# Reshaping a nanobody against the protease Prp

The target is the ribosomal processing cysteine protease Prp from the Terrabacteria group.

Target sequence: MTKAVFRKKEGLYINFEVNGHASYADSGNDIVCAGISTAVIMSINLLDKLIPDLFEVIQDDAVGYICLKNIEYSKMSTYDISIVTKIIDNLIETLESIQANYQNHLKVKIEN

Starting nanobody: QVQLQESGGGLVQPGGSLRLSCAASGTDIRYNGMGWYRQAPGKERELVASILDEEFPDYAESVEGRFTISRDNVKNTLYLQMNSLKPEDTAMYYCRDMANDSWGQGTQVTVSS

Computed backbone of the complex, before any changes:
């Protein structure tokens, strides 16, 4: 089972972590893991295009772990902050859509 | 800087129990994914249990139902309760702060009659 946790404080995302996205091996369930991994990687790549060098990614492919953290909001315009929020919101919505169809394979949680 | 200090390892007979602790400093484990790993002689290090959130612990199949990961966010301490221990659980056990890619020094667990 893949778990995704998004942490938010005062309307701003602090970090997110996804664990277990590479270890899923059941027949027909490689598509779910691939979909989750694609959504996460696309979102990180888009953030890197928008705010290069203003966040940190920690990745461990051996255990299927990825973390985005340390978003440097103080170096961003209000416009950039709004776009970052939309990108992360879109990732959450995409993962929640996958969760709705594959509840035994993905759990998504937002913590405040 | 992150520092992780494991304790609670030791020698135990098959079927016994141990509780490992990992005291963290320089990080707030409430906001970070945490894990217990183990490495047996001649084997690669493997994830045993991880926790992103208290509702979402993960376990290796080999320990499911026997081991419980938990944390105390007030004490900033990660735990591994190990029950029904088997000789194949013999390994050096490591605490990891996954978000900071930080490791403790390890604590030895030996299960032998």
């Amino acid at each position: 089972m893949t778990k995704a946790v998004f942490r938010k404080k005062e309307g701003l995302y602090i970090n997110f972590e996804v664990n277990g996205h590479a270890s899923y091996a059941d027949s027909g369930n490689d598509i779910v893991c691939a979909g989750i991994s694609t959504a996460v990687i696309m979102s990180i790549n888009l953030l890197d295009k928008l705010i290069p060098d203003l966040f940190e990614v920690i990745q461990d492919d051996a255990v299927g772990y990825i973390c985005l953290k340390n978003i440097e909001y103080s170096k961003m315009s209000t416009y950039d902050i709004s776009i970052v929020t939309k990108i992360i919101d879109n990732l959450i919505e995409t993962l929640e859509s996958i969760q709705a169809n594959y509840q035994n394979h993905l759990k998504v949680k937002i913590e405040n | 800087q992150v520092q992780l200090q494991e304790s609670g390892g030791g020698l135990v007979q098959p079927g016994g129990s141990l509780r490992l602790s990992c005291a963290a400093s320089g990080t707030d484990i409430r906001y970070n994914g945490m894990g217990w790993y183990r490495q047996a002689p001649g084997k690669e290090r493997e994830l045993v249990a991880s926790i992103l959130d208290e509702e979402f612990p993960d376990y290796a199949e080999s320990v499911e139902g026997r081991f419980t990961i938990s944390r105390d966010n007030v004490k900033n301490t990660l735990y591994l309760q190990m029950n029904s221990l088997k000789p194949e659980d013999t390994a050096m056990y490591y605490c990891r702060d996954m978000a900071n890619d930080s490791w403790g020094q390890g604590t030895q667990v030996t299960v032998s009659s």

Residues are numbered sequentially along each chain, not by an antibody scheme. All structures and binding effects here are computed predictions, not experimental findings.

The starting design sits against the target's strands. In CDR1, the backbone of Y31 hydrogen-bonds to target R7 and N15, and that of G33 to target E17. In CDR2, L52 lies across target K3, V5, E17 and N19, F56 rests among target lysines, and D53, E55 and D58 form salt bridges. In CDR3, R96 pairs with target D60, while M98, A99 and N100 meet target Y65 and K69.

Every swap is in the binder, and each mutant is compared with the template, the strongest predicted design up to that point.

## F56->R/D58->N

Q: Would F56->R/D58->N likely compromise the binder's hold on the target?

A: Yes, the predicted hold weakens, so the template stays. R56 gains a backbone hydrogen bond to target K3 but brings positive charge near target K107. N58 gives up the salt bridge to target K3. Both changes plausibly suit this lysine-rich patch poorly.

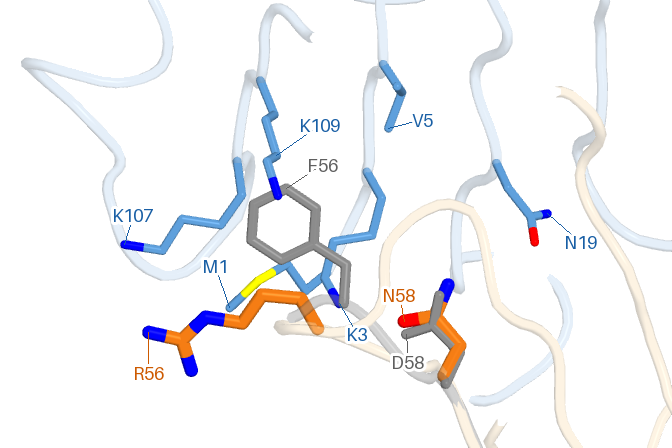
F56->R/D58->N near target K3, K107 and K109, with old side chains gray, new ones orange and target residues blue. Throughout, dashed lines are the polar contacts of just the one model drawn; only those that persist from model to model count as bonds in the text.

## L52->T/F56->L/R96->K/A99->F

Q: Could you tell me whether L52->T/F56->L/R96->K/A99->F makes a weaker binder?

A: Yes, far weaker by prediction, and it is dropped. The mutant cannot be placed reliably, so its contacts are unknown. Threonine may cover less of the target's strands than L52 does, but any of the swaps could contribute.

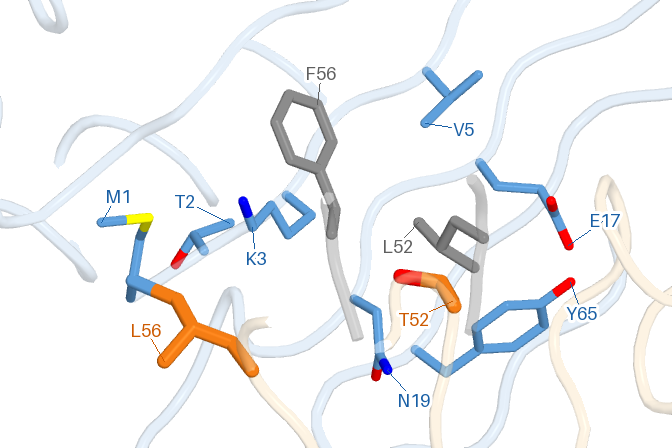
L52->T and F56->L near target K3, V5, E17 and N19.

## R30->E/Y31->F/D53->S/M98->L

Q: Can you say what R30->E/Y31->F/D53->S/M98->L does to the interaction?

A: Nothing notable; the predicted interaction holds, and the template stays. F31 keeps tyrosine's contacts with target R7 and N15, suggesting the hydroxyl is dispensable. S53 trades a salt bridge to target K109 for a hydrogen bond to target E111. L98 still meets target Y65, and position 30 remains peripheral.

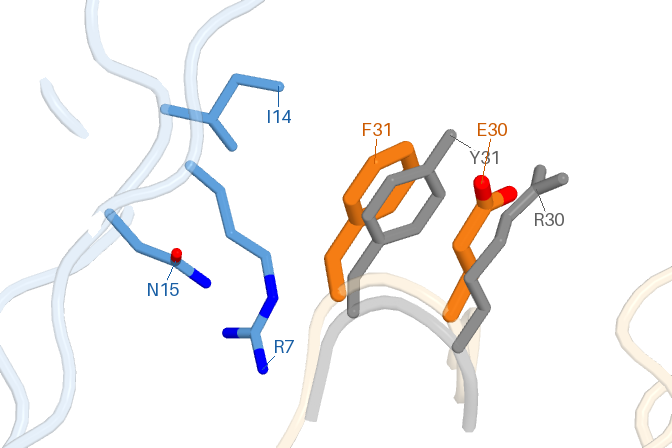
Y31->F and R30->E near target R7, I14 and N15.

## F56->L/M98->Y

Q: What does F56->L/M98->Y do to the strength of the complex?

A: It is predicted to strengthen it, and this mutant becomes the template. L56 stays against target K3 and K107, leaves target K109 and adds a backbone hydrogen bond to K3. Y98 replaces methionine against target Y65, where an aromatic ring may fit better. Binder L47 and S50 lose their contacts with target V63 and N19, and neither swap can be credited alone.

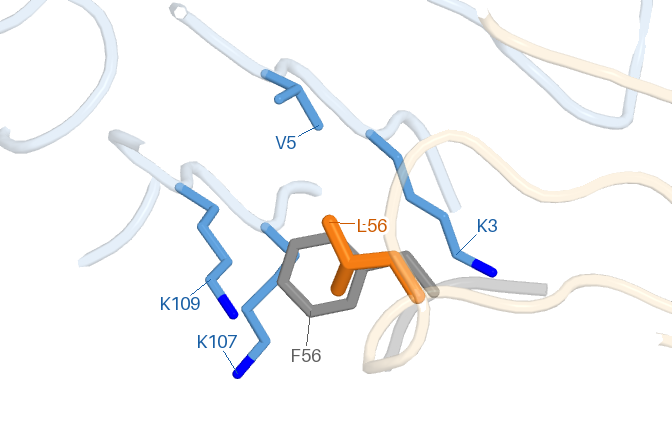
F56->L near target K3, K107 and K109.

## Y31->L/D53->S/Y98->I/A99->S

Q: Would Y31->L/D53->S/Y98->I/A99->S likely compromise the hold?

A: Yes, severely in the prediction, and the template stands. No dependable binding arrangement emerges. The swaps remove the rings that lie against target R7 and I14 on one side and target Y65 on the other, which may be the cost.

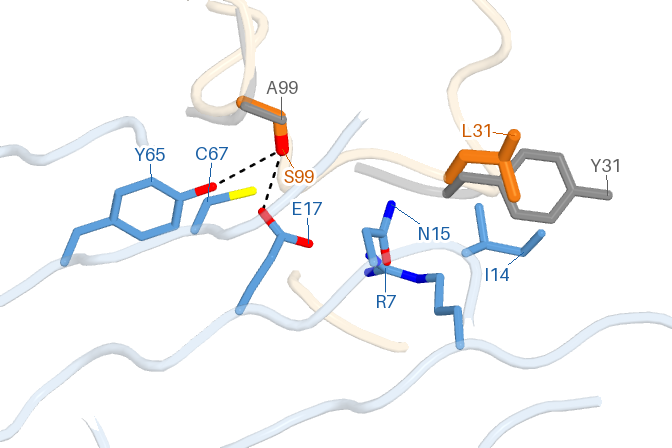
A99->S and Y31->L near target R7, I14, Y65 and C67.

## G33->Q/L52->N

Q: I wonder, does G33->Q/L52->N make this a weaker binder?

A: Yes, a much weaker predicted binder, with no trustworthy placement, so it is set aside. The backbone of G33 bonds to target E17, possibly leaving little room for a side chain. Asparagine also makes position 52 polar where leucine covers target V5.

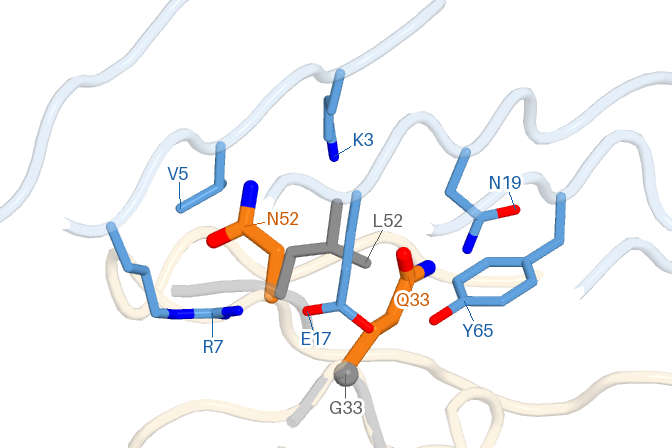
L52->N/G33->Q laid onto the template's pose, near target V5, R7 and E17.

## L52->W/D53->S/A99->S/D101->S

Q: How would you say L52->W/D53->S/A99->S/D101->S affects the interaction?

A: It tightens the predicted interaction, and all these swaps enter the template. W52 gives up target V5 but reaches target Y65, still covering K3, E17 and N19. S53 hydrogen-bonds to target E111, replacing an aspartate that pairs with target K109 but probably repels E111. S99 keeps its backbone bonds to target Y65 and K69, and S101 grazes target I58. The broader ring and relieved repulsion may both help, although binder L56 and P57 lose backbone bonds to target K3.

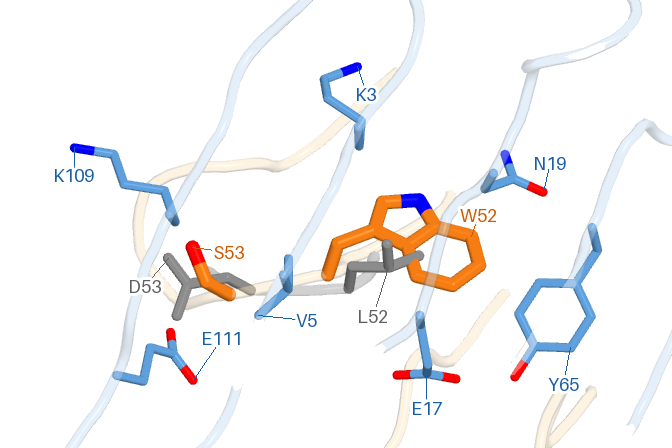
L52->W and D53->S near target K3, E17, Y65 and E111.

## Y31->Q/G33->K

Q: What does Y31->Q/G33->K do to the complex's strength?

A: It weakens it greatly in the model, so neither swap is kept. The docking becomes uncertain. Losing the ring against target R7 and crowding the backbone beside target E17 are plausible causes, even though lysine complements that glutamate's charge.

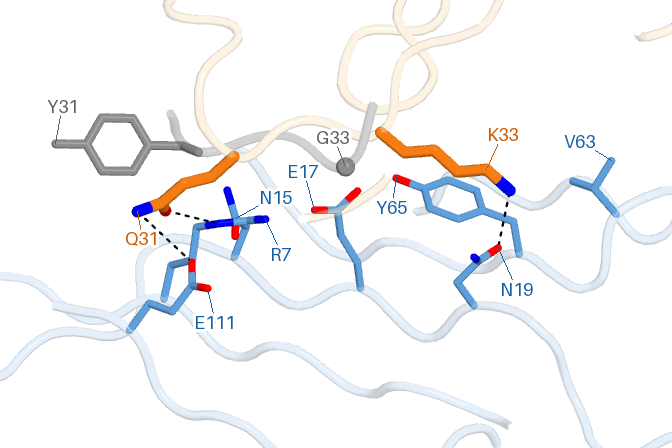
Y31->Q/G33->K near target R7, N15 and E17.

## L56->D/N100->D

Q: Is L56->D/N100->D likely to compromise the hold?

A: Yes, the computed hold loosens sharply, and the template remains. D56 forms salt bridges with target K3 and K107, and D100 turns a hydrogen bond to target K69 into a salt bridge. However, leucine's contact with the stems of target K107 and K109 goes, and binder S53 leaves target E111. Exposed charge pairs may not repay those losses.

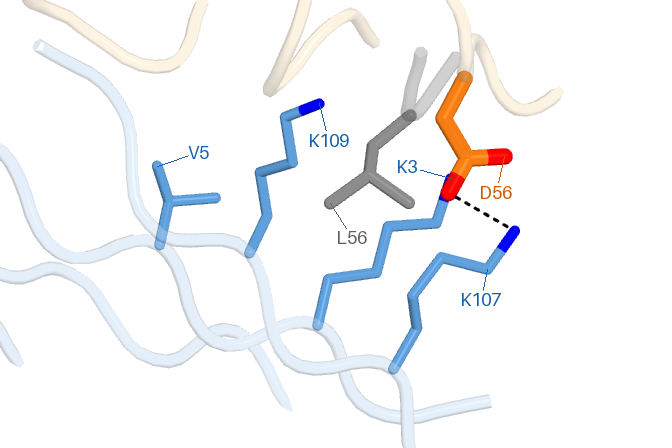
L56->D near target K3, K107 and K109.

## Y31->M/S99->R

Q: Might you tell me if Y31->M/S99->R weakens the binder?

A: It does, heavily by prediction, and it is discarded. The model finds no convincing fit. Methionine lacks the ring of Y31, and arginine may be too large where the backbone of S99 approaches target Y65 and K69.

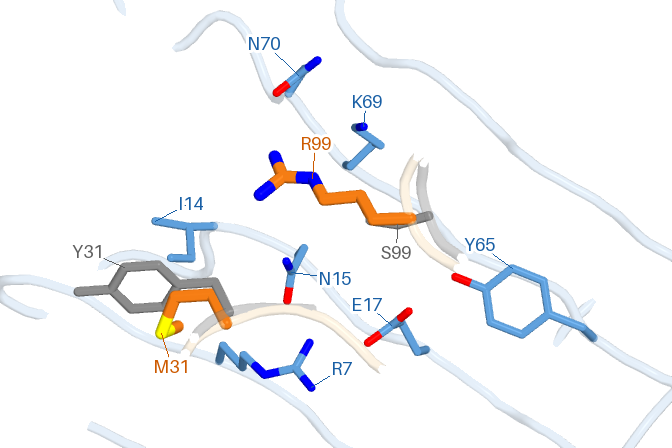
S99->R/Y31->M laid onto the template's pose, near target R7, Y65 and K69.

## S53->D/R96->H

Q: Can you say what S53->D/R96->H does to the interaction?

A: It loosens the predicted interaction greatly, so the template is unchanged. D53 regains the salt bridge to target K109 along with the unfavorable closeness to target E111. H96 loses the bridge to target D60. Earlier templates tolerate D53, which casts suspicion on the histidine without isolating it.

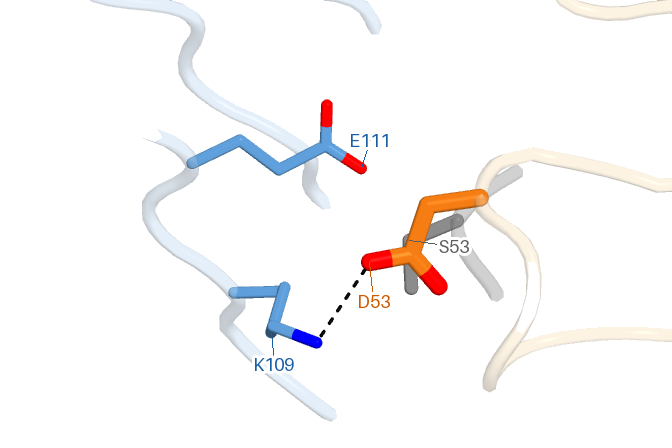
S53->D near target K109 and E111.

## P57->L/S101->R

Q: What does P57->L/S101->R do to the strength of the complex?

A: It strengthens the modelled complex, giving a new template. R101 lies against target I58, which serine only brushes, probably using the long hydrocarbon part of its side chain. L57, like proline, hardly meets target K3, but neighboring binder D58 now rests against that lysine. Either swap could supply the gain.

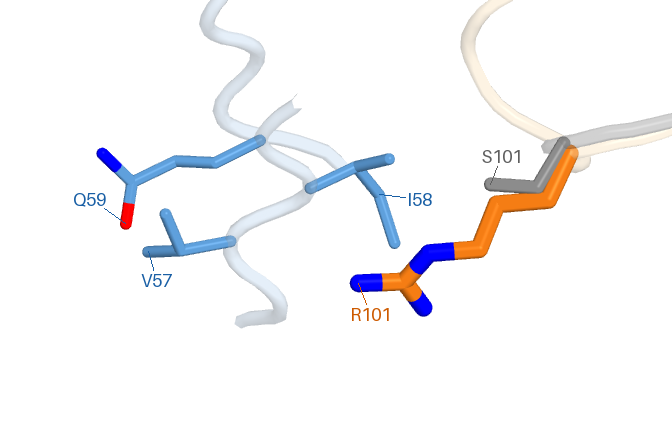
S101->R near target V57, I58 and Q59.

## N32->E/G33->N

Q: Would N32->E/G33->N likely compromise the hold?

A: Yes, a large loss is predicted, and the template stays. The mutant has no reliable placement. Position 33 again gains a side chain where space may be tight, and E32 could bring negative charge near target E17.

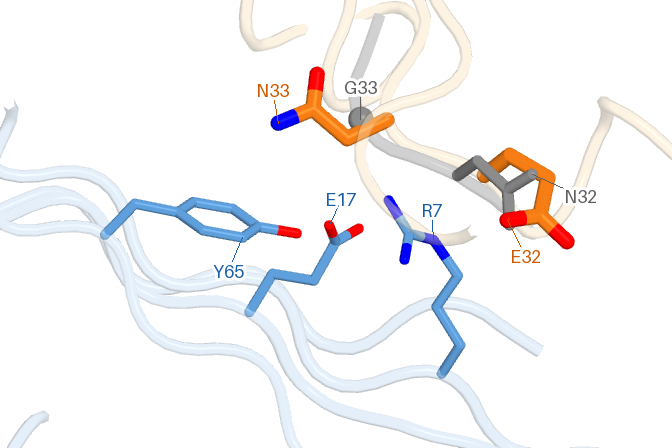
G33->N and N32->E near target R7, E17 and Y65.

## Y31->T/G33->A/L56->Y/R101->K

Q: I wonder whether Y31->T/G33->A/L56->Y/R101->K makes a weaker binder?

A: Yes, far weaker as computed, and nothing carries forward. T31 and A33 keep their backbone bonds, but threonine loses the ring's contact with target R7 and I14. Y56 and K101 add hydrogen bonds to the backbone of target K107 and Q59, respectively. Those gains apparently cannot offset the cost, which may lie in CDR1.

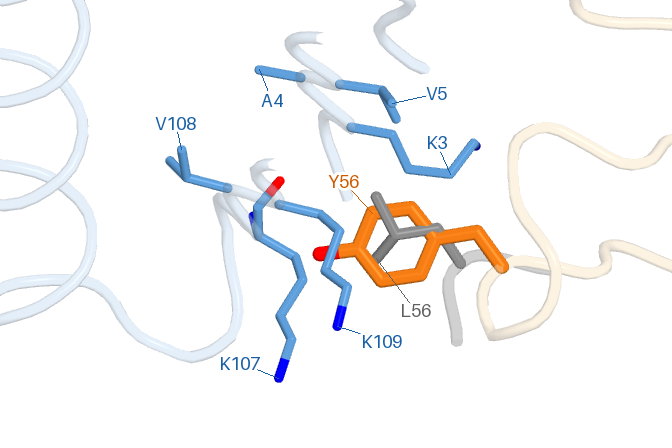
L56->Y near target K3, V5 and K107.

## N32->Y/Y98->I

Q: What would you say N32->Y/Y98->I does to the interaction?

A: It is expected to loosen it greatly, so the template holds. Y32 makes only glancing contacts around target R7 and E17. I98 still meets target Y65, but binder R96 loses its bridge to target D60, and binder S99 trades its backbone bond to Y65 for a bond to target E17. Branched isoleucine may unsettle CDR3.

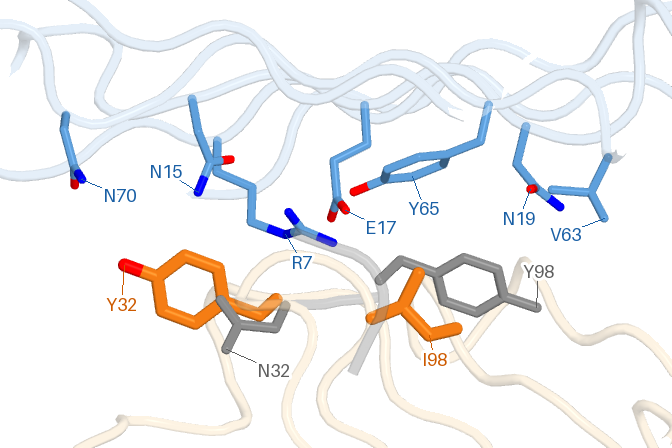
Y98->I and N32->Y near target R7, E17 and Y65.

## Y31->L/W52->L

Q: What does Y31->L/W52->L do to the complex's strength?

A: It sharply weakens the predicted complex and is not kept. L31 retains its backbone bonds but no longer lies against target R7 and I14. L52 recovers target V5 but loses target Y65, as does the backbone of binder S99. New backbone bonds elsewhere apparently do not make up for the missing rings.

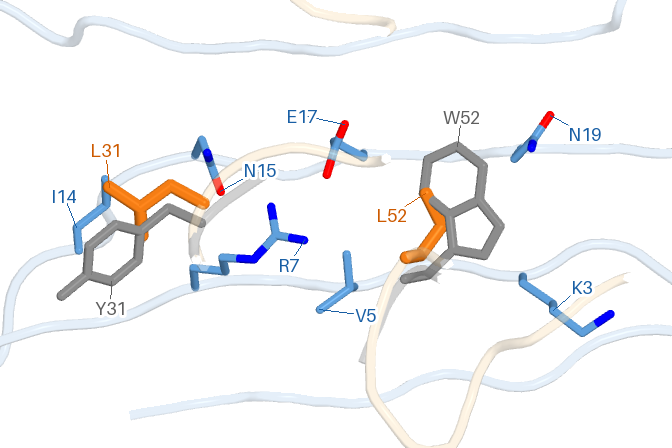
W52->L and Y31->L near target V5, R7, I14 and E17.

## N32->H/S53->H

Q: Would N32->H/S53->H likely compromise the hold?

A: Yes, greatly in the prediction, and the template remains. H32 only skims target R7, N15 and E17, while H53 touches target K109 as well as E111. The contacts do not explain the loss.

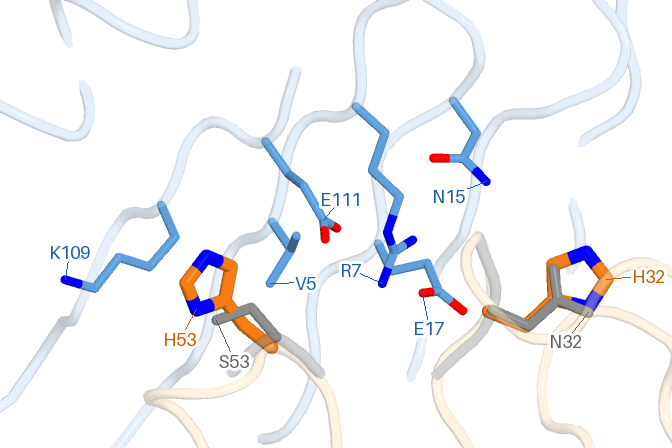
S53->H and N32->H near target R7, E17, K109 and E111.

## D58->E/S99->E

Q: Could you tell me if D58->E/S99->E makes this binder weaker?

A: Yes, much weaker by prediction, so it is dropped. E58 keeps the salt bridge to target K3 but loses the close fit. E99 pairs with target K69 and bonds to target N15, yet sits near the negative target E17, while binder N100 loses its bond to K69. A larger side chain at 99 may disturb more than it adds.

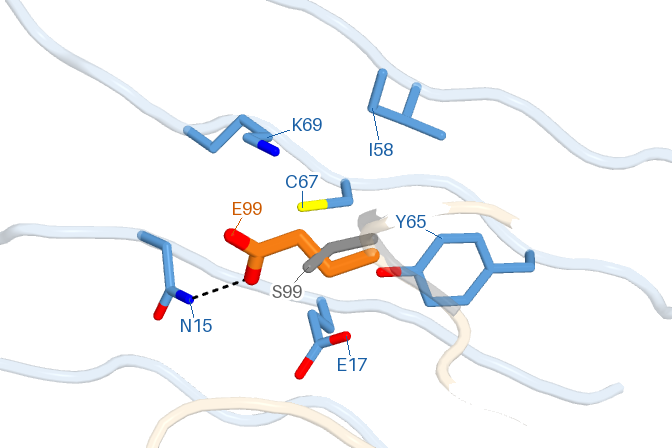
S99->E near target N15, E17 and K69.

## R30->Q/E55->Y

Q: Can you say what R30->Q/E55->Y does to the interaction?

A: It loosens the modelled interaction greatly, and the template stays. Y55 cannot keep glutamate's salt bridge to target K109, and binder L56 also loses that lysine. Position 30 remains marginal and tolerates glutamate in an earlier mutant, so the swap at 55 is the likelier cause.

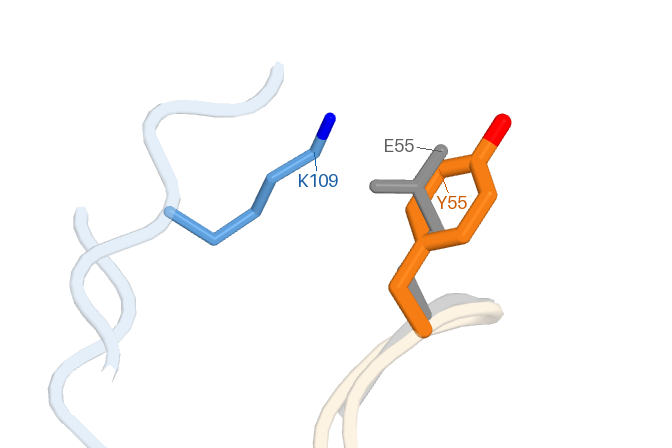
E55->Y near target K109.

## The resulting design and what Prp wants

The best design is the template reached with P57->L/S101->R. Overall it carries L52->W/D53->S/F56->L/P57->L/M98->Y/A99->S/D101->R, and it is predicted to bind far better than the start, with a confidently modelled interface.

Final sequence: QVQLQESGGGLVQPGGSLRLSCAASGTDIRYNGMGWYRQAPGKERELVASIWSEELLDYAESVEGRFTISRDNVKNTLYLQMNSLKPEDTAMYYCRDYSNRSWGQGTQVTVSS

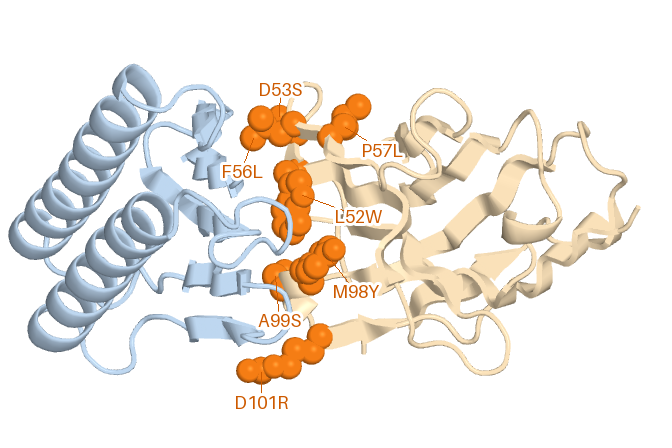
The final complex, with the target pale blue, the binder pale orange and side chains that differ from the start as orange spheres.

Because the swaps come in groups, these preferences are inferences. In CDR1, the predictions favor an aromatic ring at 31 against target R7 and I14, the native asparagine at 32, and glycine at 33 beside target E17.

In CDR2, they favor tryptophan at 52, spanning target K3, E17, N19 and Y65, and a small neutral residue at 53 beside target E111. Leucine at 56 suits the stems of the target's lysines, with E55 and D58 supplying charge partners for target K109 and K3.

In CDR3, they favor R96 paired with target D60, tyrosine at 98 against target Y65, a small residue at 99, N100 bonded to target K69, and arginine at 101 along target I58.

They argue against losing the ring at 31, enlarging 33, placing bulky residues at 99, putting small polar residues at 52 or charges at 56, and breaking the existing salt bridges at 55, 58 and 96. On this target, added salt bridges and hydrogen bonds do not by themselves bring stronger predicted binding.